The target was a MaoC-like domain-containing protein.

Target sequence: MQYYEDLEVGRVTKFGHYDVTREEVIEFAKKYDPQAFHLDDEAAAATHFGRLSASGWHTAAMTMSMTVANLLNNKQAGLGSPGIDELRWIKPVYPGDTLRCENTLLEKRRSKTRPEMGIIKGETRVFNQNDELVMSFKALGLVATRDPAGTD

Starting minibinder sequence: LNLKDYDVSEEEVEGPETDEEFFQMLRKVIENEGRFLAKGAEITGSKEMEKLFKEHIAFLWENFEVVKRRVEERNQ

Folding the sequences together gives this model.
């Protein structure tokens, strides 16, 4: 079990491996982001992307799967996340790309009124196989404390 | 940045004064995440993603029950 006290501000955690497939890119886009440059090679060739690309929302979904797997693997004593900030799509993601994540813990604090809970803020950065940043966001997390009587 | 940017405000996260307010806030957070992840799995159509997200939400509820028990025992 990874509790609030085990988390270290400034620590970078590397995780995840997601192989982006053409079939998934098209399937997602048909339902949820049906812009021509996510569906058709010729339409994409006419754009600044130059090739068929994944929806940014699809990149976010792929990232969420890697994030959840990491939290489960670490057995983080999570109490949920109230939300994210500053979602940015930085570079296109293409079929054949392999994605990975880095999370940096930016802040941590104990709840002032609820010593059983800590509050954390992290930044997730998503990279392709060429170590290029393709997406980033900041997320808040609620995490159980190991010792409610502890102090920071 | 402040926690004010979400349905669960900084005051709601930092401010629950009573045990009941605390439990209700945590339930709201976990329920909202569960709905979000269920939609995410539906959007991708991935059976693997659906299984993973269900395991995660179940784990969040387990952690919630541990916290709730500790709070209740502290008050006895």
């Amino acid at each position: 079990m990874q509790y609030y006290e085990d988390l270290e501000v400034g620590r970078v955690t590397k995780f995840g491996h997601y192989d982006v497939t053409r079939e998934e890119v098209i399937e997602f886009a048909k339902k949820y982001d049906p812009q021509a440059f996510h569906l058709d090679d010729e339409a994409a060739a006419a754009t600044h992307f130059g090739r068929l690309s994944a929806s940014g929302w699809h990149t976010a979904a792929m990232t969420m799967s890697m994030t959840v797997a990491n939290l489960l693997n670490n057995k983080q004593a999570g109490l949920g996340s109230p939300g994210i900030d500053e979602l940015r799509w930085i570079k296109p993601v293409y079929p054949g790309d392999t994605l990975r994540c880095e999370n940096t813990l930016l802040e941590k604090r104990r709840s002032k009124t609820r010593p059983e809970m800590g509050i954390i803020k992290g930044e997730t950065r998503v990279f392709n196989q060429n170590d290029e940043l393709v997406m980033s966001f900041k997320a808040l997390g609620l995490v159980a404390t190991r010792d409610p009587a502890g102090t920071d | 940045l402040n926690l004010k940017d979400y349905d669960v405000s900084e005051e709601e996260v930092e401010g629950p004064e009573t045990d009941e307010e605390f439990f209700q806030m945590l339930r709201k957070v976990i329920e909202n995440e569960g709905r979000f992840l269920a939609k995410g799995a539906e959007i991708t159509g991935s059976k693997e993603m659906e299984k993973l997200f269900k395991e995660h939400i179940a784990f969040l509820w387990e952690n919630f029950e541990v916290v709730k028990r500790r709070v209740e025992e502290r008050n006895q």

Every structure and every change in binding described here was predicted by computation, and none was measured.

Trial 1 looked at F53N with V71L, both in the binder's third helix. The predicted call was no real change in binding, and the starting design remained the incumbent. Phe53 had rested against the target's Met64, Ser65 and Val68, whereas the smaller, polar asparagine only grazed Val68. Leu71 kept valine's contact with target Glu116 and also reached Arg114. Either the phenyl ring contributed little, or new contacts here and near the binder's N-terminus offset its loss.

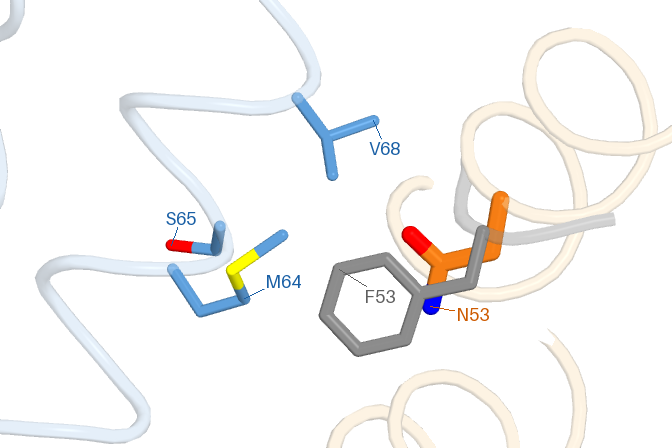
F53N beside target Met64, Ser65 and Val68, with the old side chain gray, the new one orange and target residues blue. Only one of the repeated predictions is pictured each time, with dashes for its possible hydrogen bonds; some don't hold up in repeat predictions, and the text doesn't count them.

Trial 2 put M25R and V71L in the binder, which weakened predicted binding to the target. Met25, in the second helix, had lain against target Met117, while arginine only brushed Met117 and Arg114. Leu71 stayed on target Glu116. A positive charge beside a nonpolar side chain and another arginine was the likelier cost, although M25R was not tested alone.

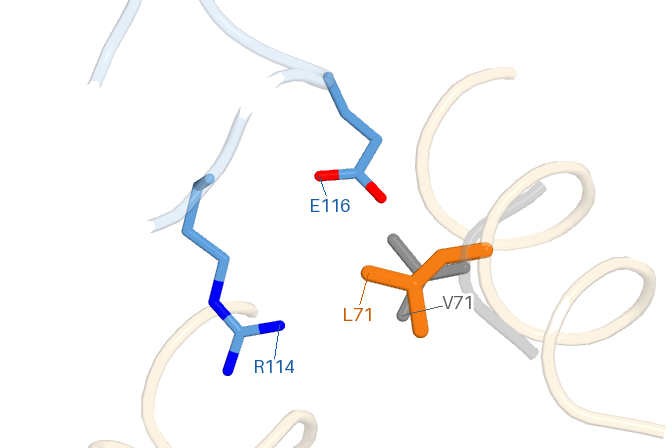
V71L with target Arg114 and Glu116.

In trial 3, T44V did not appreciably alter computed binding. Thr44, in the second helix, had made glancing contact with target Phe28 and Ala61, and valine made equally faint contact with Glu24, Glu27 and Ala61. Exchanging a hydroxyl for a methyl preserved the side chain's size and produced no firm packing. The incumbent stayed.

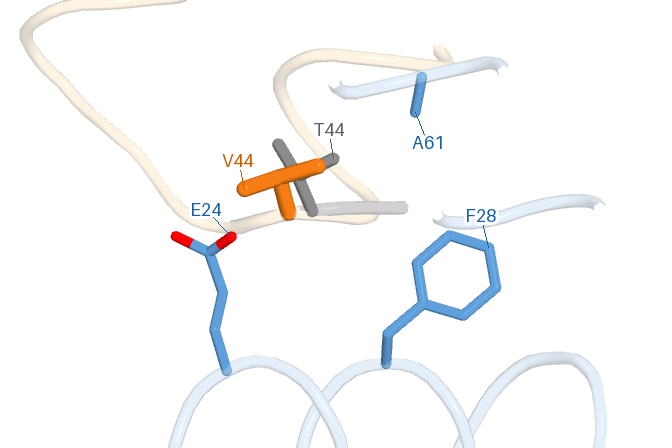
T44V near target Glu24, Phe28 and Ala61.

The expectation from trial 4 was that V13M with N63V weakened binding. In the first helix, position 13 traded target Ile119 for Pro82 and Leu142. In the third, Asn63 had hydrogen-bonded to the backbone of target Gly78; valine lay along Ala77, Gly78 and Leu79 but had no side-chain group to make that bond. Its loss offered a plausible explanation, though binder Thr18 and Leu52 also lost contacts and the two edits were not separated.

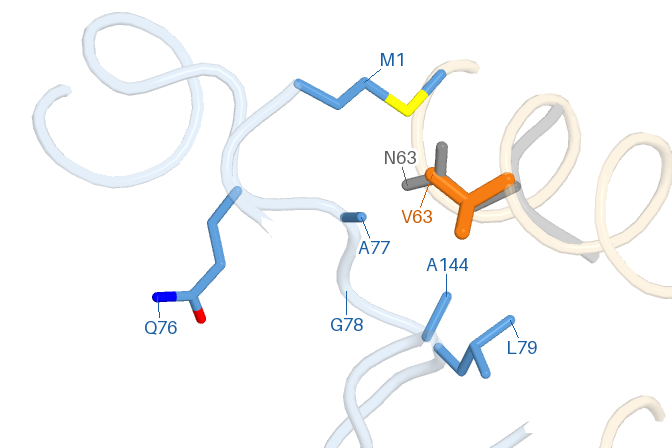
N63V among target Met1, Gln76, Ala77, Gly78, Leu79 and Ala144.

Trial 5 examined F22D, and the prediction was a large reduction in binding. Phe22, in the second helix, had sat against target Arg114 and Met117, both good partners for an aromatic face. The variant could not be placed reliably on the target, so its contacts were unknown. A short, charged aspartate presumably could not replace the ring's broad nonpolar surface.

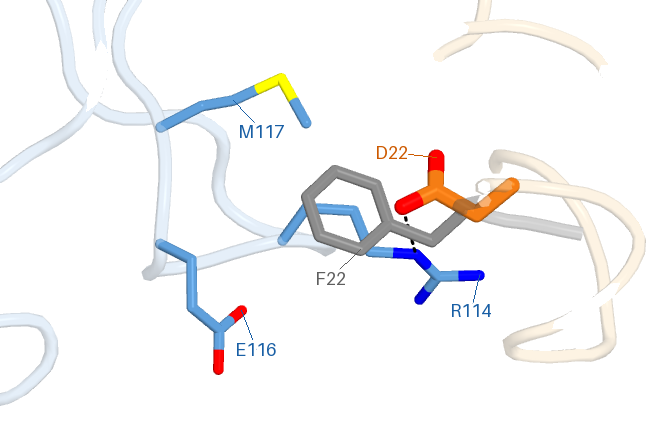
The site of F22D, with target Arg114, Glu116 and Met117.

Trial 6 introduced D7E, which left modelled binding about as it was. Neither acid, in the binder's N-terminal loop, held a lasting contact with the target. An extra methylene with the same charge apparently had nothing to act on, and the edit was not kept.

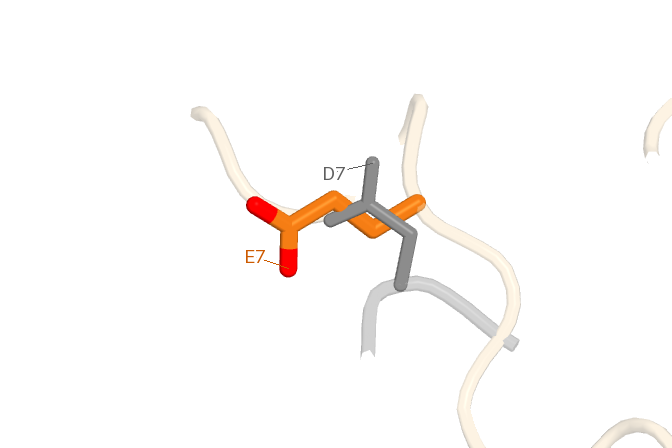
D7E, with no target residue close enough to draw.

In trial 7, E17L made little difference to predicted binding. This residue, in the loop between the first two helices, hydrogen-bonded to target Arg114 through its backbone, so leucine could keep the bond while adding side-chain contact with Arg114. Binder Thr18 lost its own bond to that arginine, but Gly15 gained one to target Thr113. The loop seemed to exchange comparable interactions, and the incumbent stood.

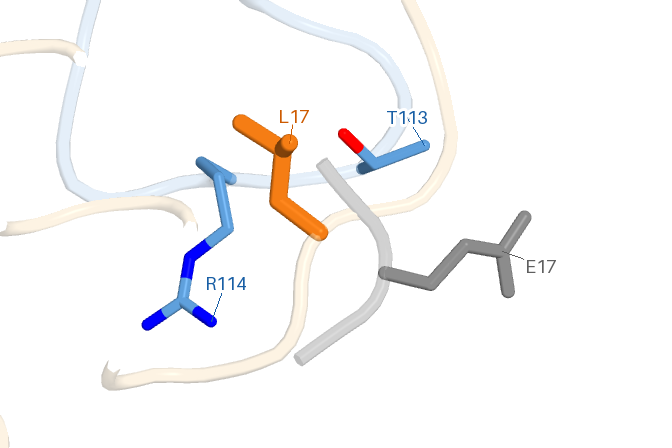
E17L beside target Thr113 and Arg114.

For trial 8, the forecast was that E14W with F64W greatly weakened binding. Glu14, in the first helix, had formed a salt bridge with target Arg109, and tryptophan found no stable partner in its place. At position 64, in the third helix, either ring merely skimmed target Leu79. The lost ion pair was the visible suspect, but the bulk of either tryptophan could also have disturbed the binder.

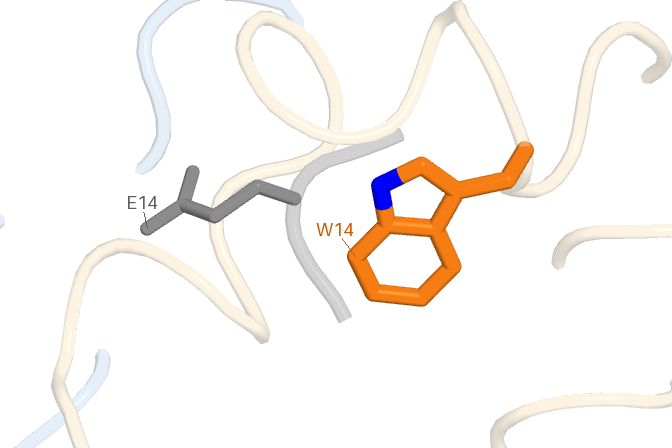
E14W, with the old binder laid onto the new pose and no target residue near enough to draw.

Trial 9 looked at G15S with F22E. The predicted call was much weaker binding. Position 15, at the end of the first helix, had no persistent target contact before or after. Glu22 stayed against target Arg114 and formed a salt bridge with it, but gave up Met117. Read alongside F22D, this suggested that a complementary charge was a poor substitute for aromatic packing, although losing a flexible glycine may have added to the cost.

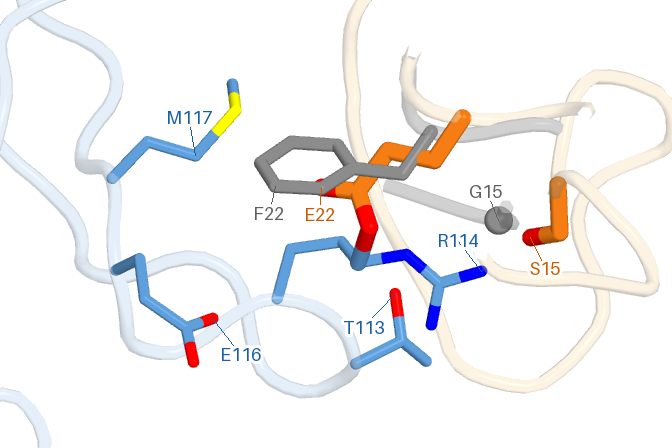
F22E and G15S with target Thr113, Arg114, Glu116 and Met117.

Trial 10 placed Y6K and F53D in the binder and left computed binding roughly unchanged. Tyr6, in the N-terminal loop, had leaned on target Pro82 and Leu140, and Phe53 on Met64, Ser65 and Val68. Neither charged replacement engaged the target steadily. Binder Glu10 gained a salt bridge to target Arg109, and Glu14 a hydrogen bond to Ser111, but the contacts did not fully explain why so much lost packing was tolerated. Neither edit was retained.

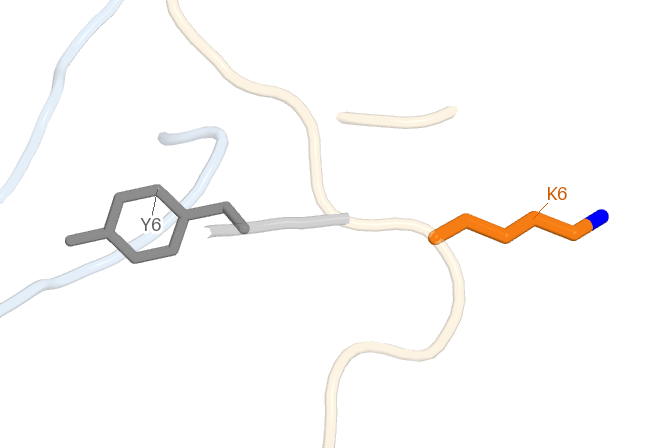
Y6K, with the old binder overlaid on the new pose and no target residue within drawing range.

In trial 11, I43M with T44V boosted predicted binding, and the variant became the incumbent. At the end of the second helix, Met43 kept isoleucine's contacts with target Phe28 and Tyr32, while Val44 now settled against Glu24 and Phe28. Elsewhere, binder Val8 reached target Pro82 and Glu10 paired with Arg109. Since T44V alone had been neutral, the gain required either the methionine or the combination. An unbranched, flexible side chain may have fitted the aromatic rings better and let its neighbor approach.

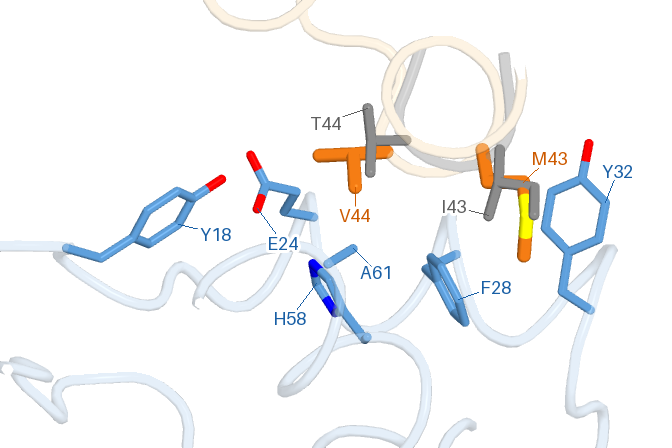
I43M and T44V among target Tyr18, Glu24, Phe28, Tyr32, His58 and Ala61.

The expectation from trial 12 was that M25L with F59E left binding level with the new incumbent. Leu25 lost methionine's contact with target Met117. Phe59, in the third helix, had spanned target Met1, Leu72 and Lys75; glutamate retained only Leu72 and formed no salt bridge with the lysine. These contacts appeared dispensable, but removing them brought no advantage and the edits were dropped.

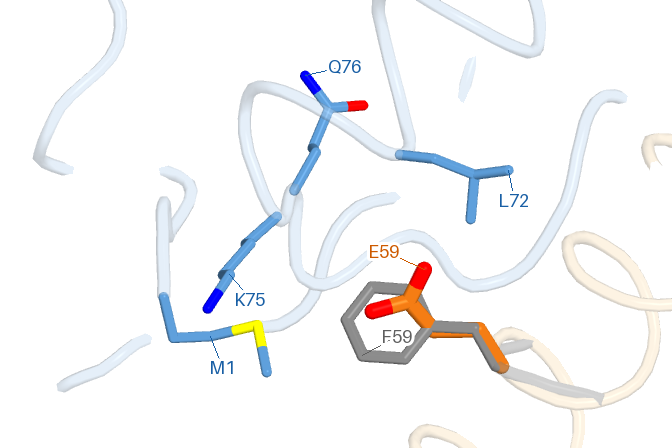
F59E near target Met1, Leu72, Lys75 and Gln76.

Trial 13 examined E17Y with T18Y, and the prediction was sharply reduced binding. Both loop residues had hydrogen-bonded through their backbones to target Arg114. Neither tyrosine kept a steady hold on the target, and binder Val13 lost contact with Ile119. Backbone bonds can survive a substitution, as with E17L, but they depend on the loop's shape, which two adjacent rings may have changed.

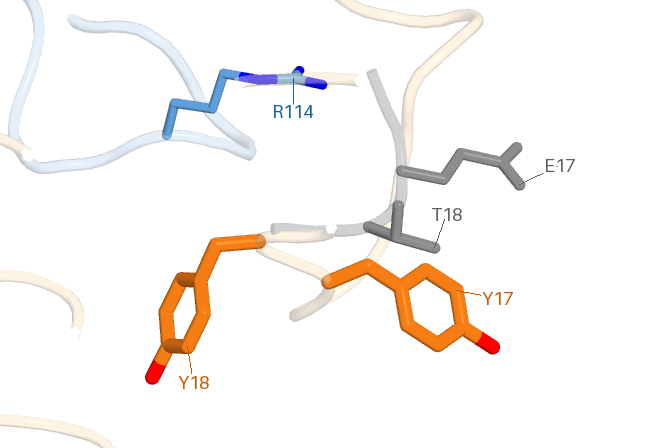
E17Y and T18Y with target Arg114.

Trial 14 brought E55I and V67R into the third helix, which greatly weakened modelled binding. Glu55 had rested on target Leu72, and Val67 on Leu79. No dependable bound arrangement emerged for the variant, so any explanation rested on the old contacts. Forcing a long, charged arginine against Leu79 seemed the more disruptive change, but a cost from E55I could not be excluded.

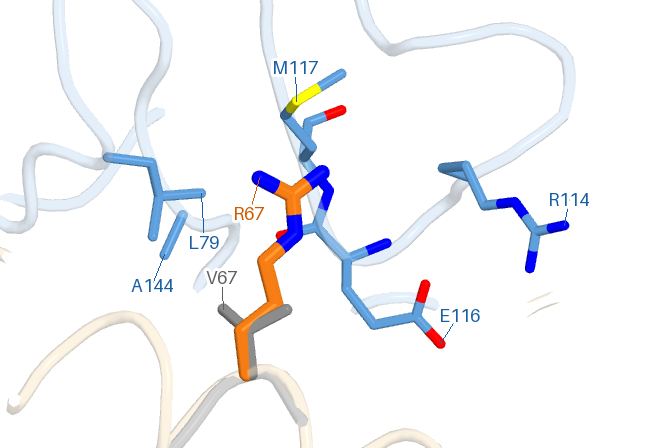
V67R, with the variant laid onto the earlier design's pose, near target Leu79, Arg114, Glu116, Met117 and Ala144.

In trial 15, M25L alone did not materially alter predicted binding, and the incumbent stayed. The shorter leucine again failed to hold target Met117. Because losing that contact cost so little, the setback in trial 2 looked more like a penalty for introducing arginine than for removing methionine.

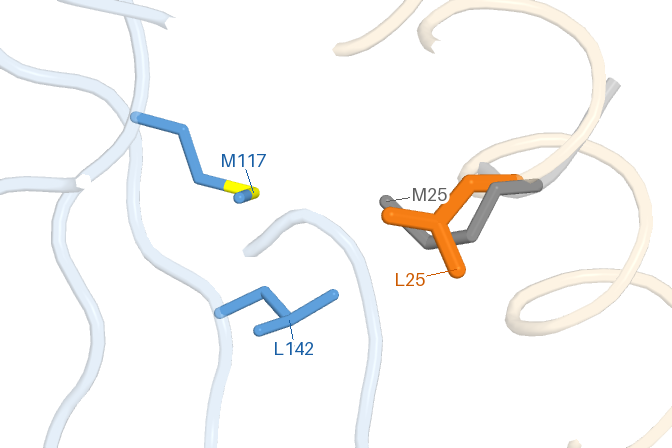
M25L beside target Met117 and Leu142.

For trial 16, the forecast was that G40L strengthened binding, and the edit was carried forward. Gly40, in the second helix, had offered no side chain to the target, whereas leucine reached Ala61 and Met64. It probably filled an empty space over this nonpolar surface, and its greater helix propensity may also have helped. At the N-terminus, binder Leu1 and Leu3 gained contact with target Trp57, and Leu3 with Ile84.

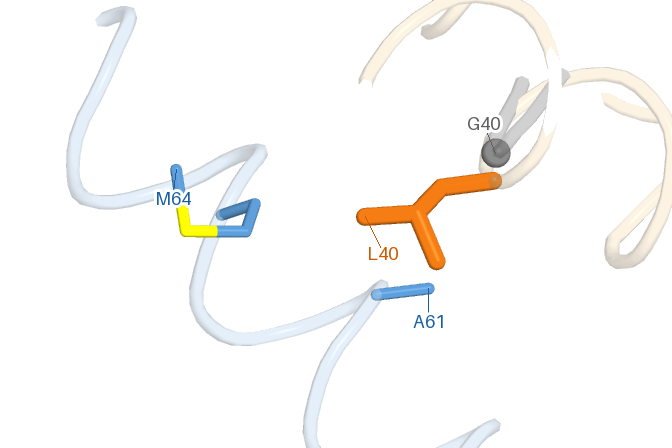
G40L with target Ala61 and Met64.

Trial 17 looked at M25I. The predicted call was binding much like the incumbent's, so the edit was not kept. Isoleucine, like leucine, lost the contact with target Met117. Binder Leu26 also slipped off target Leu79, while Val13 gained Leu142. Position 25 thus seemed to accept other aliphatic side chains even when they fell short of the target.

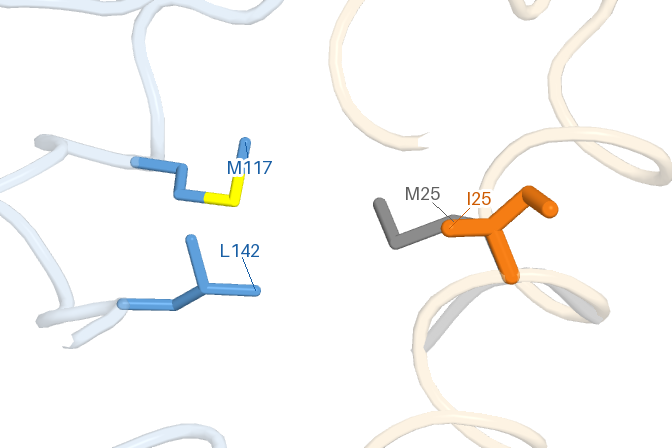
M25I near target Met117 and Leu142.

Trial 18 combined V13I with M25I, leaving computed binding about the same and the incumbent in place. Ile13 kept target Pro82 and exchanged Ile119 for Leu142, while Ile25 again lacked a steady partner. Met13 had touched the same two residues in trial 4, which pointed tentatively to N63V as the source of that earlier loss.

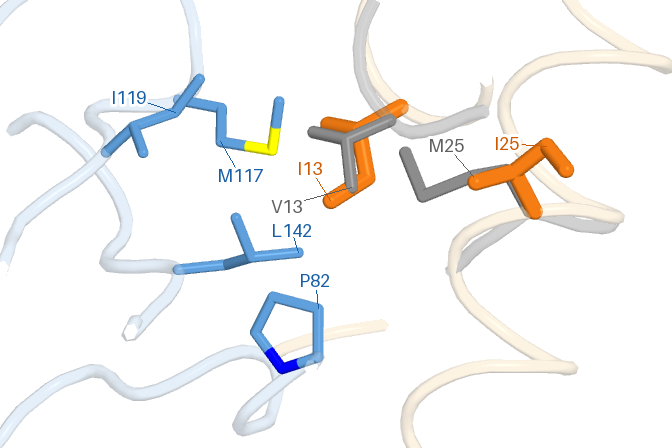
V13I and M25I with target Pro82, Met117, Ile119 and Leu142.

The best design overall was that of trial 16, carrying G40L, I43M and T44V. It was predicted to bind far better than the start, and its interface was modelled with confidence.

Final sequence: LNLKDYDVSEEEVEGPETDEEFFQMLRKVIENEGRFLAKLAEMVGSKEMEKLFKEHIAFLWENFEVVKRRVEERNQ

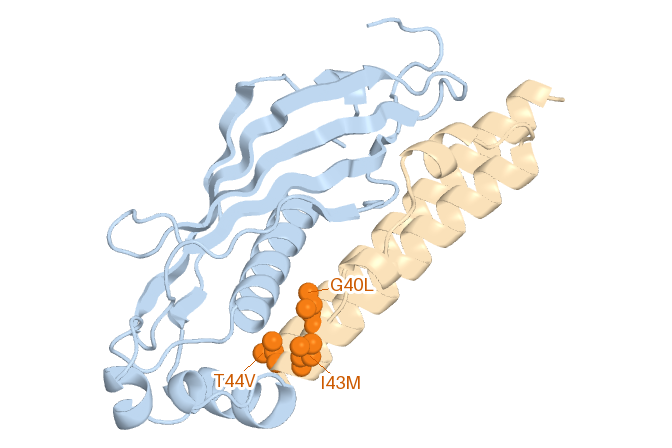
The whole final complex, with the target pale blue, the binder pale orange and side chains that differ from the start as orange spheres.

Against this target, the predictions favored fuller nonpolar packing toward the end of the binder's second helix: leucine at position 40 against target Ala61 and Met64, and methionine at 43 together with valine at 44 against Phe28, Tyr32 and Glu24. At the helix's other end, they favored an aromatic ring at position 22, lying on target Arg114 and Met117. On the less certain evidence of paired edits, they also favored an acid at 14 for target Arg109, a loop at 17 and 18 able to offer its backbone to Arg114, a hydrogen-bonding amide at 63 for Gly78, and a compact nonpolar residue at 67 for Leu79.

Binder positions 6, 7, 53 and 59 appeared tolerant, as did 25 while it stayed nonpolar. The clearest thing to avoid was an acid at 22, even one able to form a salt bridge. Predicted binding also fell in variants carrying arginine at 25 or 67, tyrosines at both 17 and 18, or tryptophans at both 14 and 64.